# Mutating a nanobody against a fish S100 protein

The starting design was a 119-residue nanobody directed at protein S100 from Percomorphaceae, possibly a single domain of it. All structures and binding effects described here were computed, and none was measured.

Target sequence: MPELFTAVAILSGCFKKYAGTDGDPNTLSKAELKKLLQTEFEGLLSKGNDNKEVDRFFEALDQDKNGKVDFVEFSTLVITLGMALNDCPK

Starting nanobody: QVQLVESGGGLVQAGGSLRLSCGASGTGFVLINVGWYRQASGKQRELVASILYGGRADYADSVKGRFTISRDNAKNTVYLQMNSLKPEDTAVYYCKALALQGARPEYYWGQGTQVTVSS

Residues are numbered sequentially along each chain, without an antibody numbering scheme.

The nanobody lay across a largely hydrophobic, helical surface. In CDR1, Val30 and Ile32 met target Phe57. In CDR2, Leu52 and Tyr53 packed around target Leu44 and Leu45. In CDR3, Leu98, Pro105 and Tyr107 lined the target helix running through Thr80, Met83 and Asp87, while Leu100 reached target Ala60 and Leu61.

Each variant was built on the best design so far, called the baseline, and compared with it. Mutated positions always belong to the nanobody.

## Leucine 52 to phenylalanine, glycine 54 to tyrosine, glycine 102 to arginine

This variant was predicted to bind better than the starting design and became the baseline. In CDR2, Phe52 kept target Leu81 but traded Leu44 for Ala84, while Tyr54 packed against target Leu44 in place of glycine's backbone hydrogen bond. In CDR3, Arg102 retained a backbone bond to target Ala60. The aromatic rings plausibly suited this nonpolar patch, but this comparison could not apportion credit.

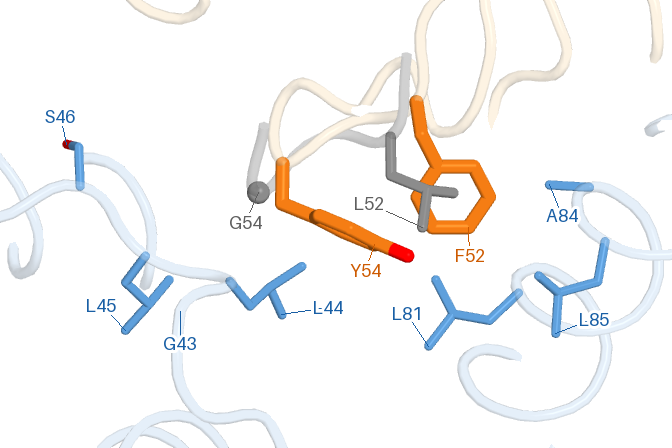
Leucine 52 to phenylalanine and glycine 54 to tyrosine near target Leu44, Leu81 and Ala84, with old side chains gray, new ones orange and target residues blue. In every panel, a dashed line is a polar contact in that particular model; the discussion ignores those that don't recur across predictions.

## Leucine 98 to arginine, arginine 102 to isoleucine, alanine 103 to serine

The variant's predicted binding fell far below the baseline's. No reliable pose emerged for these CDR3 mutations. Leu98 had rested on target Thr80, Met83 and Ala84, so forcing a charge onto that mostly nonpolar surface was one possible cause.

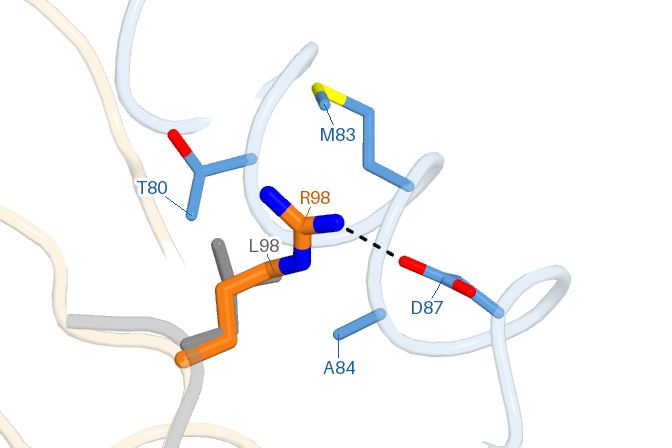
Leucine 98 to arginine near target Thr80, Met83, Ala84 and Asp87.

## Phenylalanine 29 to tyrosine, asparagine 33 to aspartate, arginine 56 to glutamate

Computationally, the nanobody carrying these mutations bound less favorably than the baseline. Positions 29 and 56 made little contact before or after, and Asp33 in CDR1 still touched target Ala84. Its negative charge may have been unwelcome near target Asp87. Nanobody Tyr107 also lost its packing on target Met83.

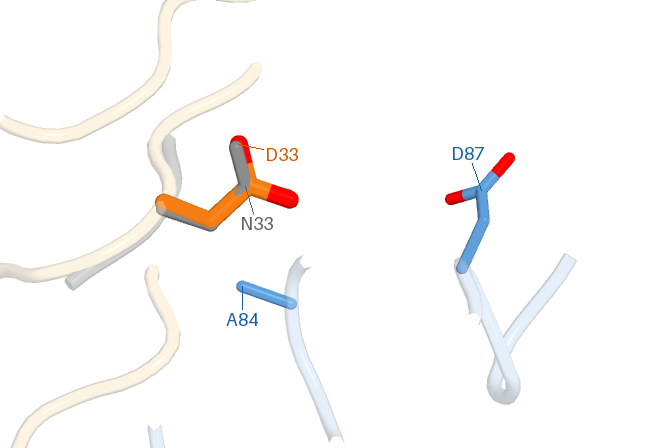
Asparagine 33 to aspartate near target Ala84 and Asp87.

## Phenylalanine 52 to leucine, arginine 102 to glycine

This double reversion underperformed the baseline in modelled binding. Leu52 kept target Ala84 but lost Leu81. Gly102 preserved the backbone bond to target Ala60, although neighboring Ala103 lost contact with target Glu73. Either mutation could have been responsible.

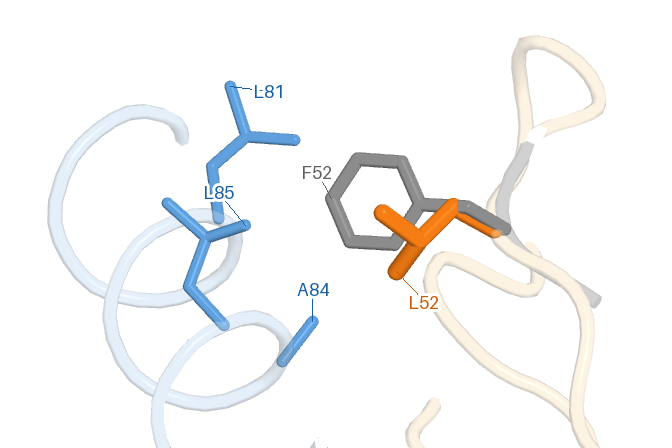
Phenylalanine 52 to leucine near target Leu81, Ala84 and Leu85.

## Glycine 28 to proline, arginine 102 to glycine

With these mutations, binding was expected to be much poorer. Pro28 in CDR1 packed against target Glu59, which glycine had only grazed. Gly102 kept its backbone bond, but Ala103 lost its hold on target Ala60, Leu61 and Glu73. Rigid proline and flexible glycine may each have disturbed the shape of their loops.

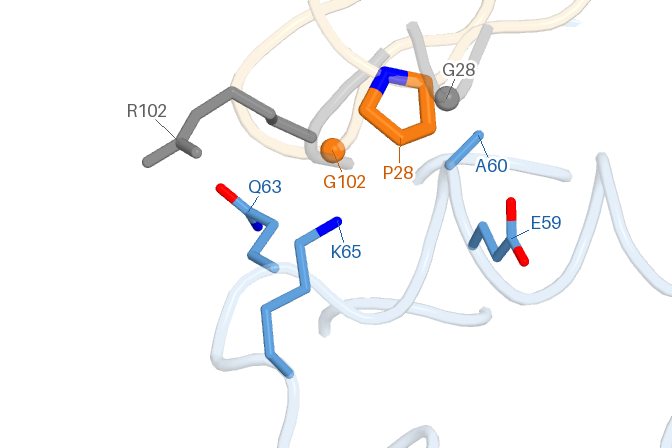
Glycine 28 to proline and arginine 102 to glycine near target Glu59, Ala60 and Gln63.

## Glycine 28 to proline, glutamine 101 to proline, tyrosine 107 to phenylalanine

The prediction for this combination was far worse than for the baseline. The complex could not be modelled with confidence. Phe107 lacked the hydroxyl that had bonded to target Asp87, and the prolines restricted the backbone at two positions with only marginal contacts. Both effects could have contributed.

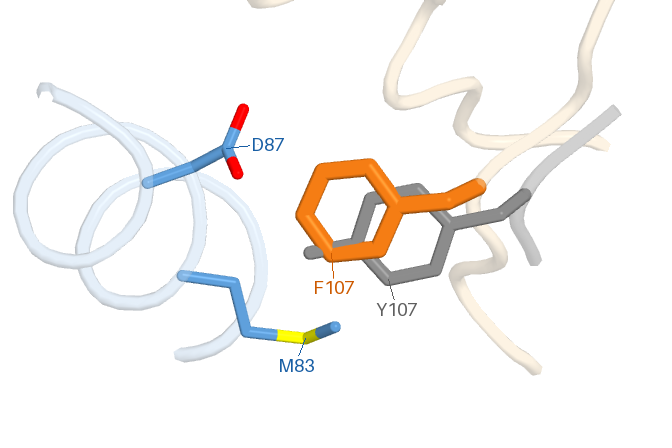
Tyrosine 107 to phenylalanine near target Met83 and Asp87.

## Phenylalanine 52 to leucine, tyrosine 54 to glycine

This variant's predicted binding outperformed the baseline's, and it became the new baseline. Contacts did not explain the gain: Leu52 only brushed target Ala84, and Gly54 gave up the packing on target Leu44.

The design now differed from the start only by Arg102, which isolated that mutation as beneficial in the model. Glycine made the same backbone bond, so arginine may have helped by steadying CDR3 or offering positive charge to an acidic target.

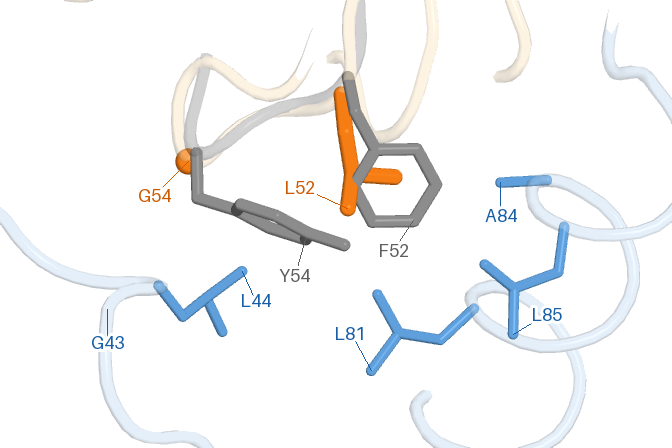
Phenylalanine 52 to leucine and tyrosine 54 to glycine near target Leu44, Leu81 and Ala84.

## Tyrosine 53 to asparagine, aspartate 58 to threonine, leucine 100 to isoleucine

Computationally, this nanobody compared unfavorably with the baseline. Asn53 still reached target Glu53 and Phe57, but replaced ring packing on target Leu44 with a hydrogen bond to its backbone. Thr58 lost target Pro89. Ile100 added target Ala60 and Thr80 to leucine's partners, yet this may not have offset the lost CDR2 packing.

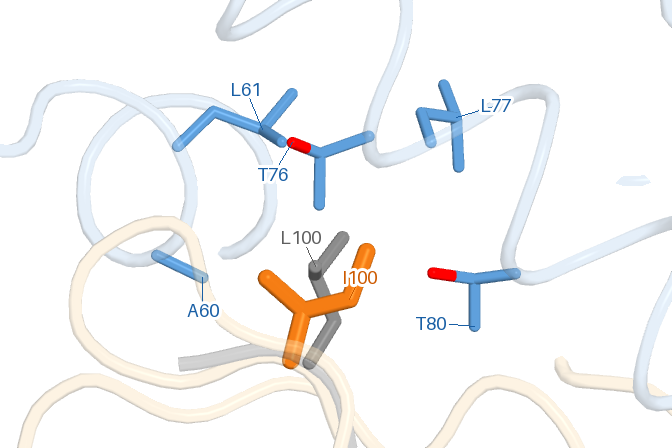
Leucine 100 to isoleucine near target Leu61, Thr76, Leu77 and Thr80.

## Asparagine 33 to histidine, glycine 54 to tyrosine

This pair surpassed the baseline in modelled binding and was carried forward alongside Arg102. His33 packed on target Ala84, as asparagine had, perhaps covering it better with its ring. Tyr54 restored packing on target Leu44, and Leu100 gained target Thr76. Since tyrosine had just been removed in an improved variant, any benefit from it might have depended on its neighbors.

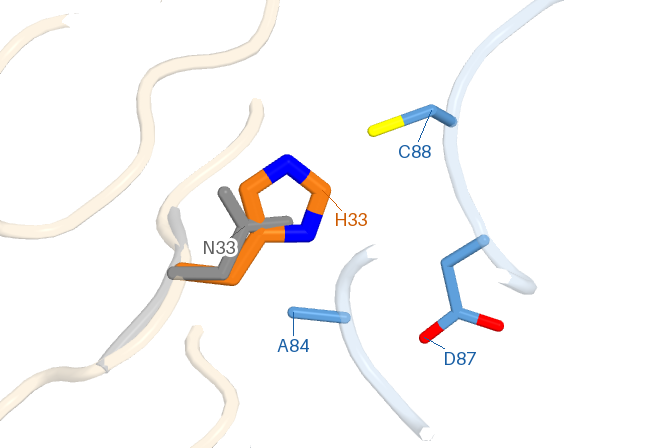
Asparagine 33 to histidine near target Ala84, Asp87 and Cys88.

## Tyrosine 54 to glycine, alanine 103 to serine, glutamate 106 to alanine

Binding was likely to be poorer with these mutations. Ser103 added a hydrogen bond to the backbone of target Leu61 and contact with target Gln63, while position 106 stayed clear of the target. However, Gly54 surrendered the packing on target Leu44, and nanobody Tyr53 lost its bond to target Glu53. Those losses may have outweighed the additions.

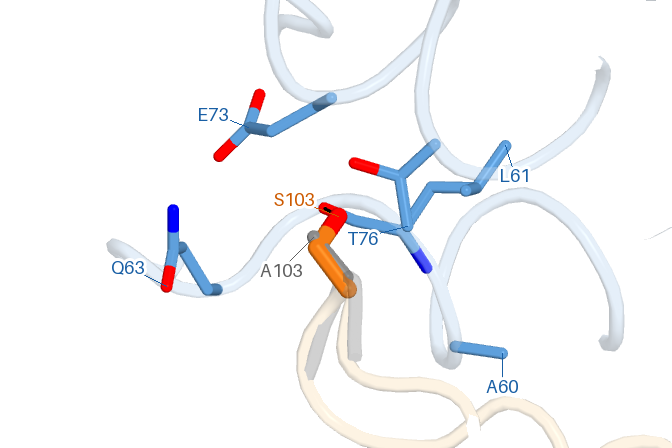
Alanine 103 to serine near target Ala60, Leu61, Gln63 and Glu73.

## Arginine 102 to histidine, alanine 103 to glycine, tyrosine 107 to lysine

These CDR3 mutations gave a worse prediction than the baseline. Both backbone bonds to target Ala60 survived, but Gly103, lacking a methyl group, traded packing on target Leu61 and Glu73 for a backbone bond to Thr76. Lys107 scarcely reached target Met83 and, despite its opposite charge, did not replace tyrosine's bond to target Asp87.

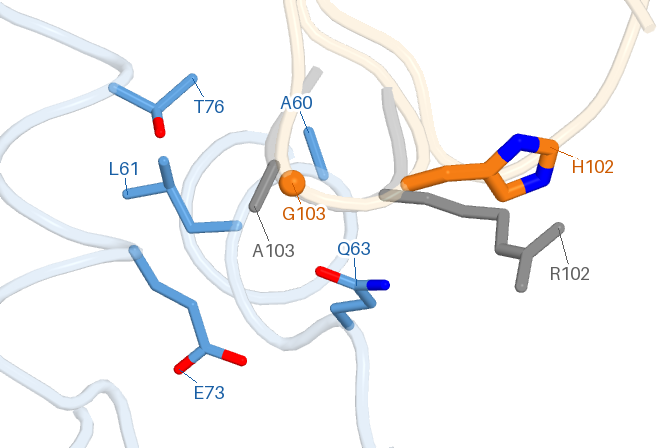
Arginine 102 to histidine and alanine 103 to glycine near target Ala60, Leu61, Glu73 and Thr76.

## Leucine 98 to isoleucine, leucine 100 to tyrosine

The variant's modelled binding trailed the baseline's by a wide margin. Tyr100 packed more broadly than leucine and formed hydrogen bonds to target Thr76 and the backbones of Glu73 and Leu77. Yet Ile98 lost target Thr80, Met83 and Ala84, and Ala103 lost its packing too. The bulky ring or isoleucine's different branching may have unseated CDR3.

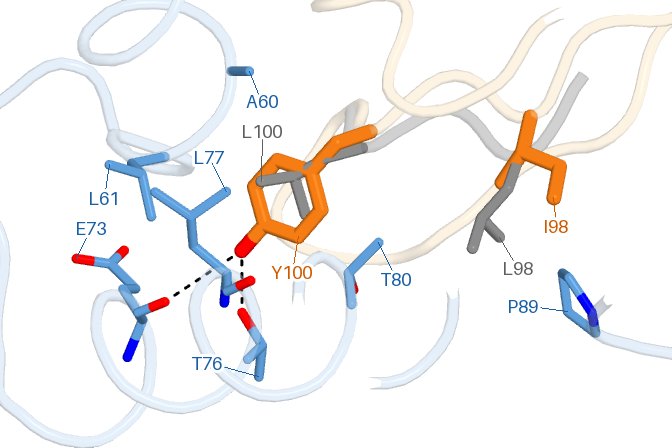
Leucine 98 to isoleucine and leucine 100 to tyrosine near target Leu61, Thr76, Leu77 and Thr80.

## Phenylalanine 29 to leucine, proline 105 to threonine

Computationally, this nanobody bound less well than the baseline. Position 29 remained peripheral. Thr105 kept proline's packing on target Thr80 and Met83 and added a hydrogen bond to Thr80. However, nanobody Ala103 and Tyr107 both lost packing, suggesting that proline's rigidity had helped position them.

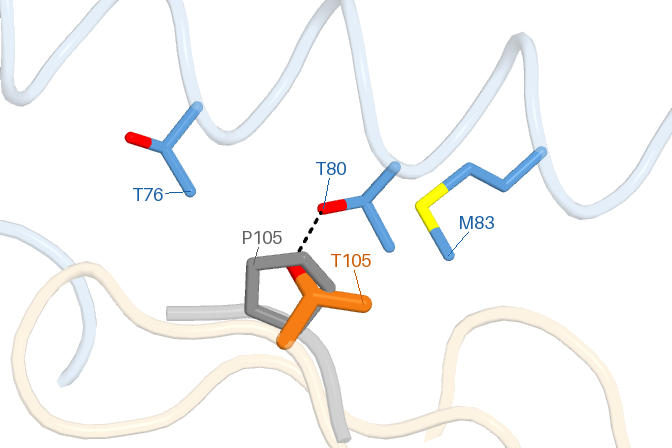
Proline 105 to threonine near target Thr76, Thr80 and Met83.

## Serine 50 to glycine, tyrosine 54 to methionine

This variant roughly matched the baseline in predicted binding and was not adopted. Position 50 made no lasting contact in either form. Met54 packed on target Leu44 as tyrosine had, suggesting that a flexible hydrophobic side chain could stand in for the ring.

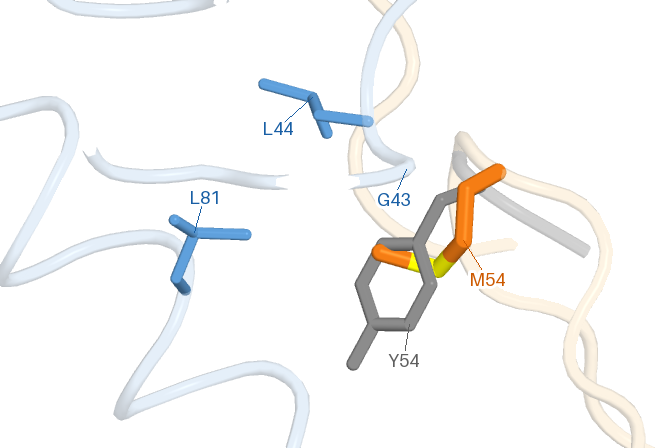
Tyrosine 54 to methionine near target Gly43, Leu44 and Leu81.

## Aspartate 58 to histidine, leucine 98 to serine

With this pair, binding was expected to be much weaker. His58 kept aspartate's contact with target Pro89. Small, polar Ser98 lost all of leucine's packing, while Pro105 let go of target Thr80 and Tyr107 of target Met83 and Asp87. Leu98 may therefore have braced this whole side of CDR3.

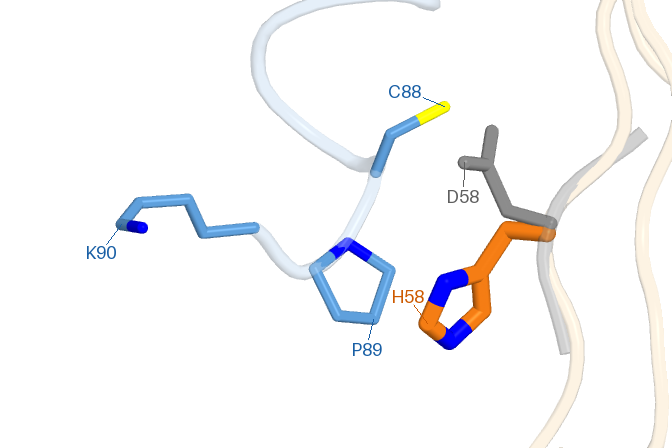
Aspartate 58 to histidine near target Cys88, Pro89 and Lys90.

## Phenylalanine 29 to glycine, tyrosine 54 to arginine

The prediction here was worse than for the baseline. Arg54 kept target Leu44 and added a hydrogen bond to the backbone of target Gly43, while position 29 remained marginal. These contacts offered no clear explanation, although Phe29 may have supported CDR1 from within.

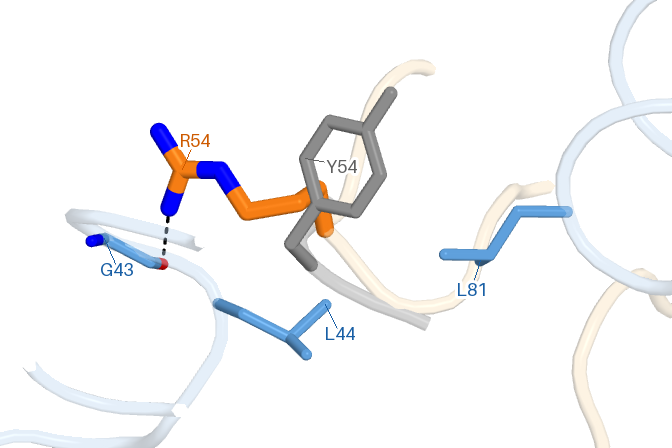
Tyrosine 54 to arginine near target Gly43, Leu44 and Leu81.

## Isoleucine 32 to leucine, histidine 33 to phenylalanine, leucine 98 to serine

This variant's predicted binding fell well short of the baseline's, by a large margin. In CDR1, Leu32 added target Phe57 and Leu77, and Phe33 added target Asp87 and Cys88. Ser98 exchanged leucine's packing for a hydrogen bond to target Asp87, while Tyr107 lost its own. Broader CDR1 contact apparently could not replace the hydrophobic support in CDR3.

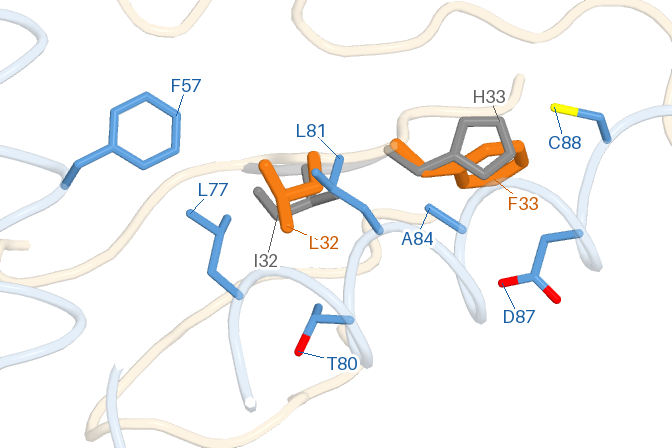
Isoleucine 32 to leucine and histidine 33 to phenylalanine near target Phe57, Leu77, Ala84 and Cys88.

## Phenylalanine 29 to leucine, leucine 98 to tyrosine

Computationally, this nanobody bound far less favorably than the baseline. Leu29 only grazed target Arg56. Tyr98 contacted target Pro89 instead of Thr80, Met83 and Ala84, and nanobody Asp58 lost Pro89. The ring may have been too large for leucine's site.

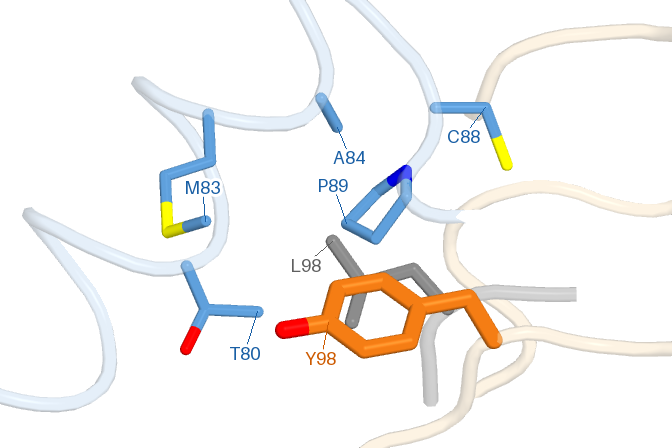
Leucine 98 to tyrosine near target Thr80, Met83, Ala84 and Pro89.

## The final design

The best design carried asparagine 33 to histidine, glycine 54 to tyrosine and glycine 102 to arginine. It had a confidently modelled interface and was predicted to bind far better than the start.

Final nanobody: QVQLVESGGGLVQAGGSLRLSCGASGTGFVLIHVGWYRQASGKQRELVASILYYGRADYADSVKGRFTISRDNAKNTVYLQMNSLKPEDTAVYYCKALALQRARPEYYWGQGTQVTVSS

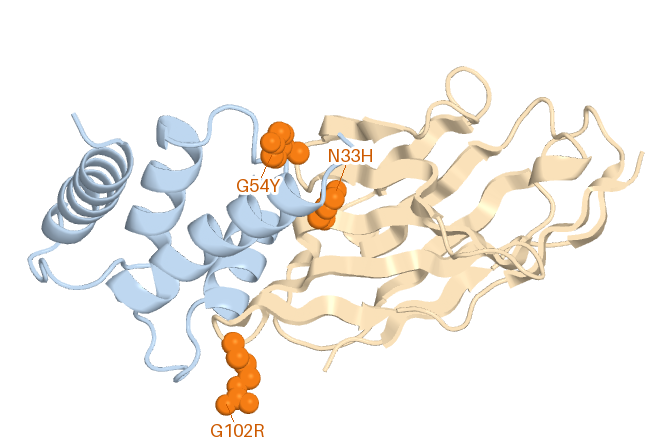
The whole final complex, with the target pale blue, the nanobody pale orange and side chains that differ from the start as orange spheres.

## What the predictions favored

Above all, the predictions favored leucine at nanobody position 98, against target Thr80, Met83 and Ala84. Every variant replacing it fared far worse, though each carried other mutations too. The rest of CDR3 did best with aliphatic Leu100 on target Leu61 and Leu77, small Ala103 and rigid Pro105. Arg102 and Ala103 bonded through their backbones to target Ala60, and Tyr107 offered a ring to target Met83 and a hydroxyl to Asp87.

In CDR1, the favored design placed nonpolar Val30 on target Phe57, Ile32 on target Leu81 and His33 on target Ala84. In CDR2, it kept aromatic Tyr53 against target Leu44 and Phe57, bonded to Glu53, with tyrosine or methionine at position 54 covering target Leu44.

The predictions argued against prolines at positions 28 or 101, a negative charge at 33 and removal of Phe29, all judged only in combinations. Extra hydrogen bonds repeatedly failed to rescue variants that gave up close hydrophobic packing.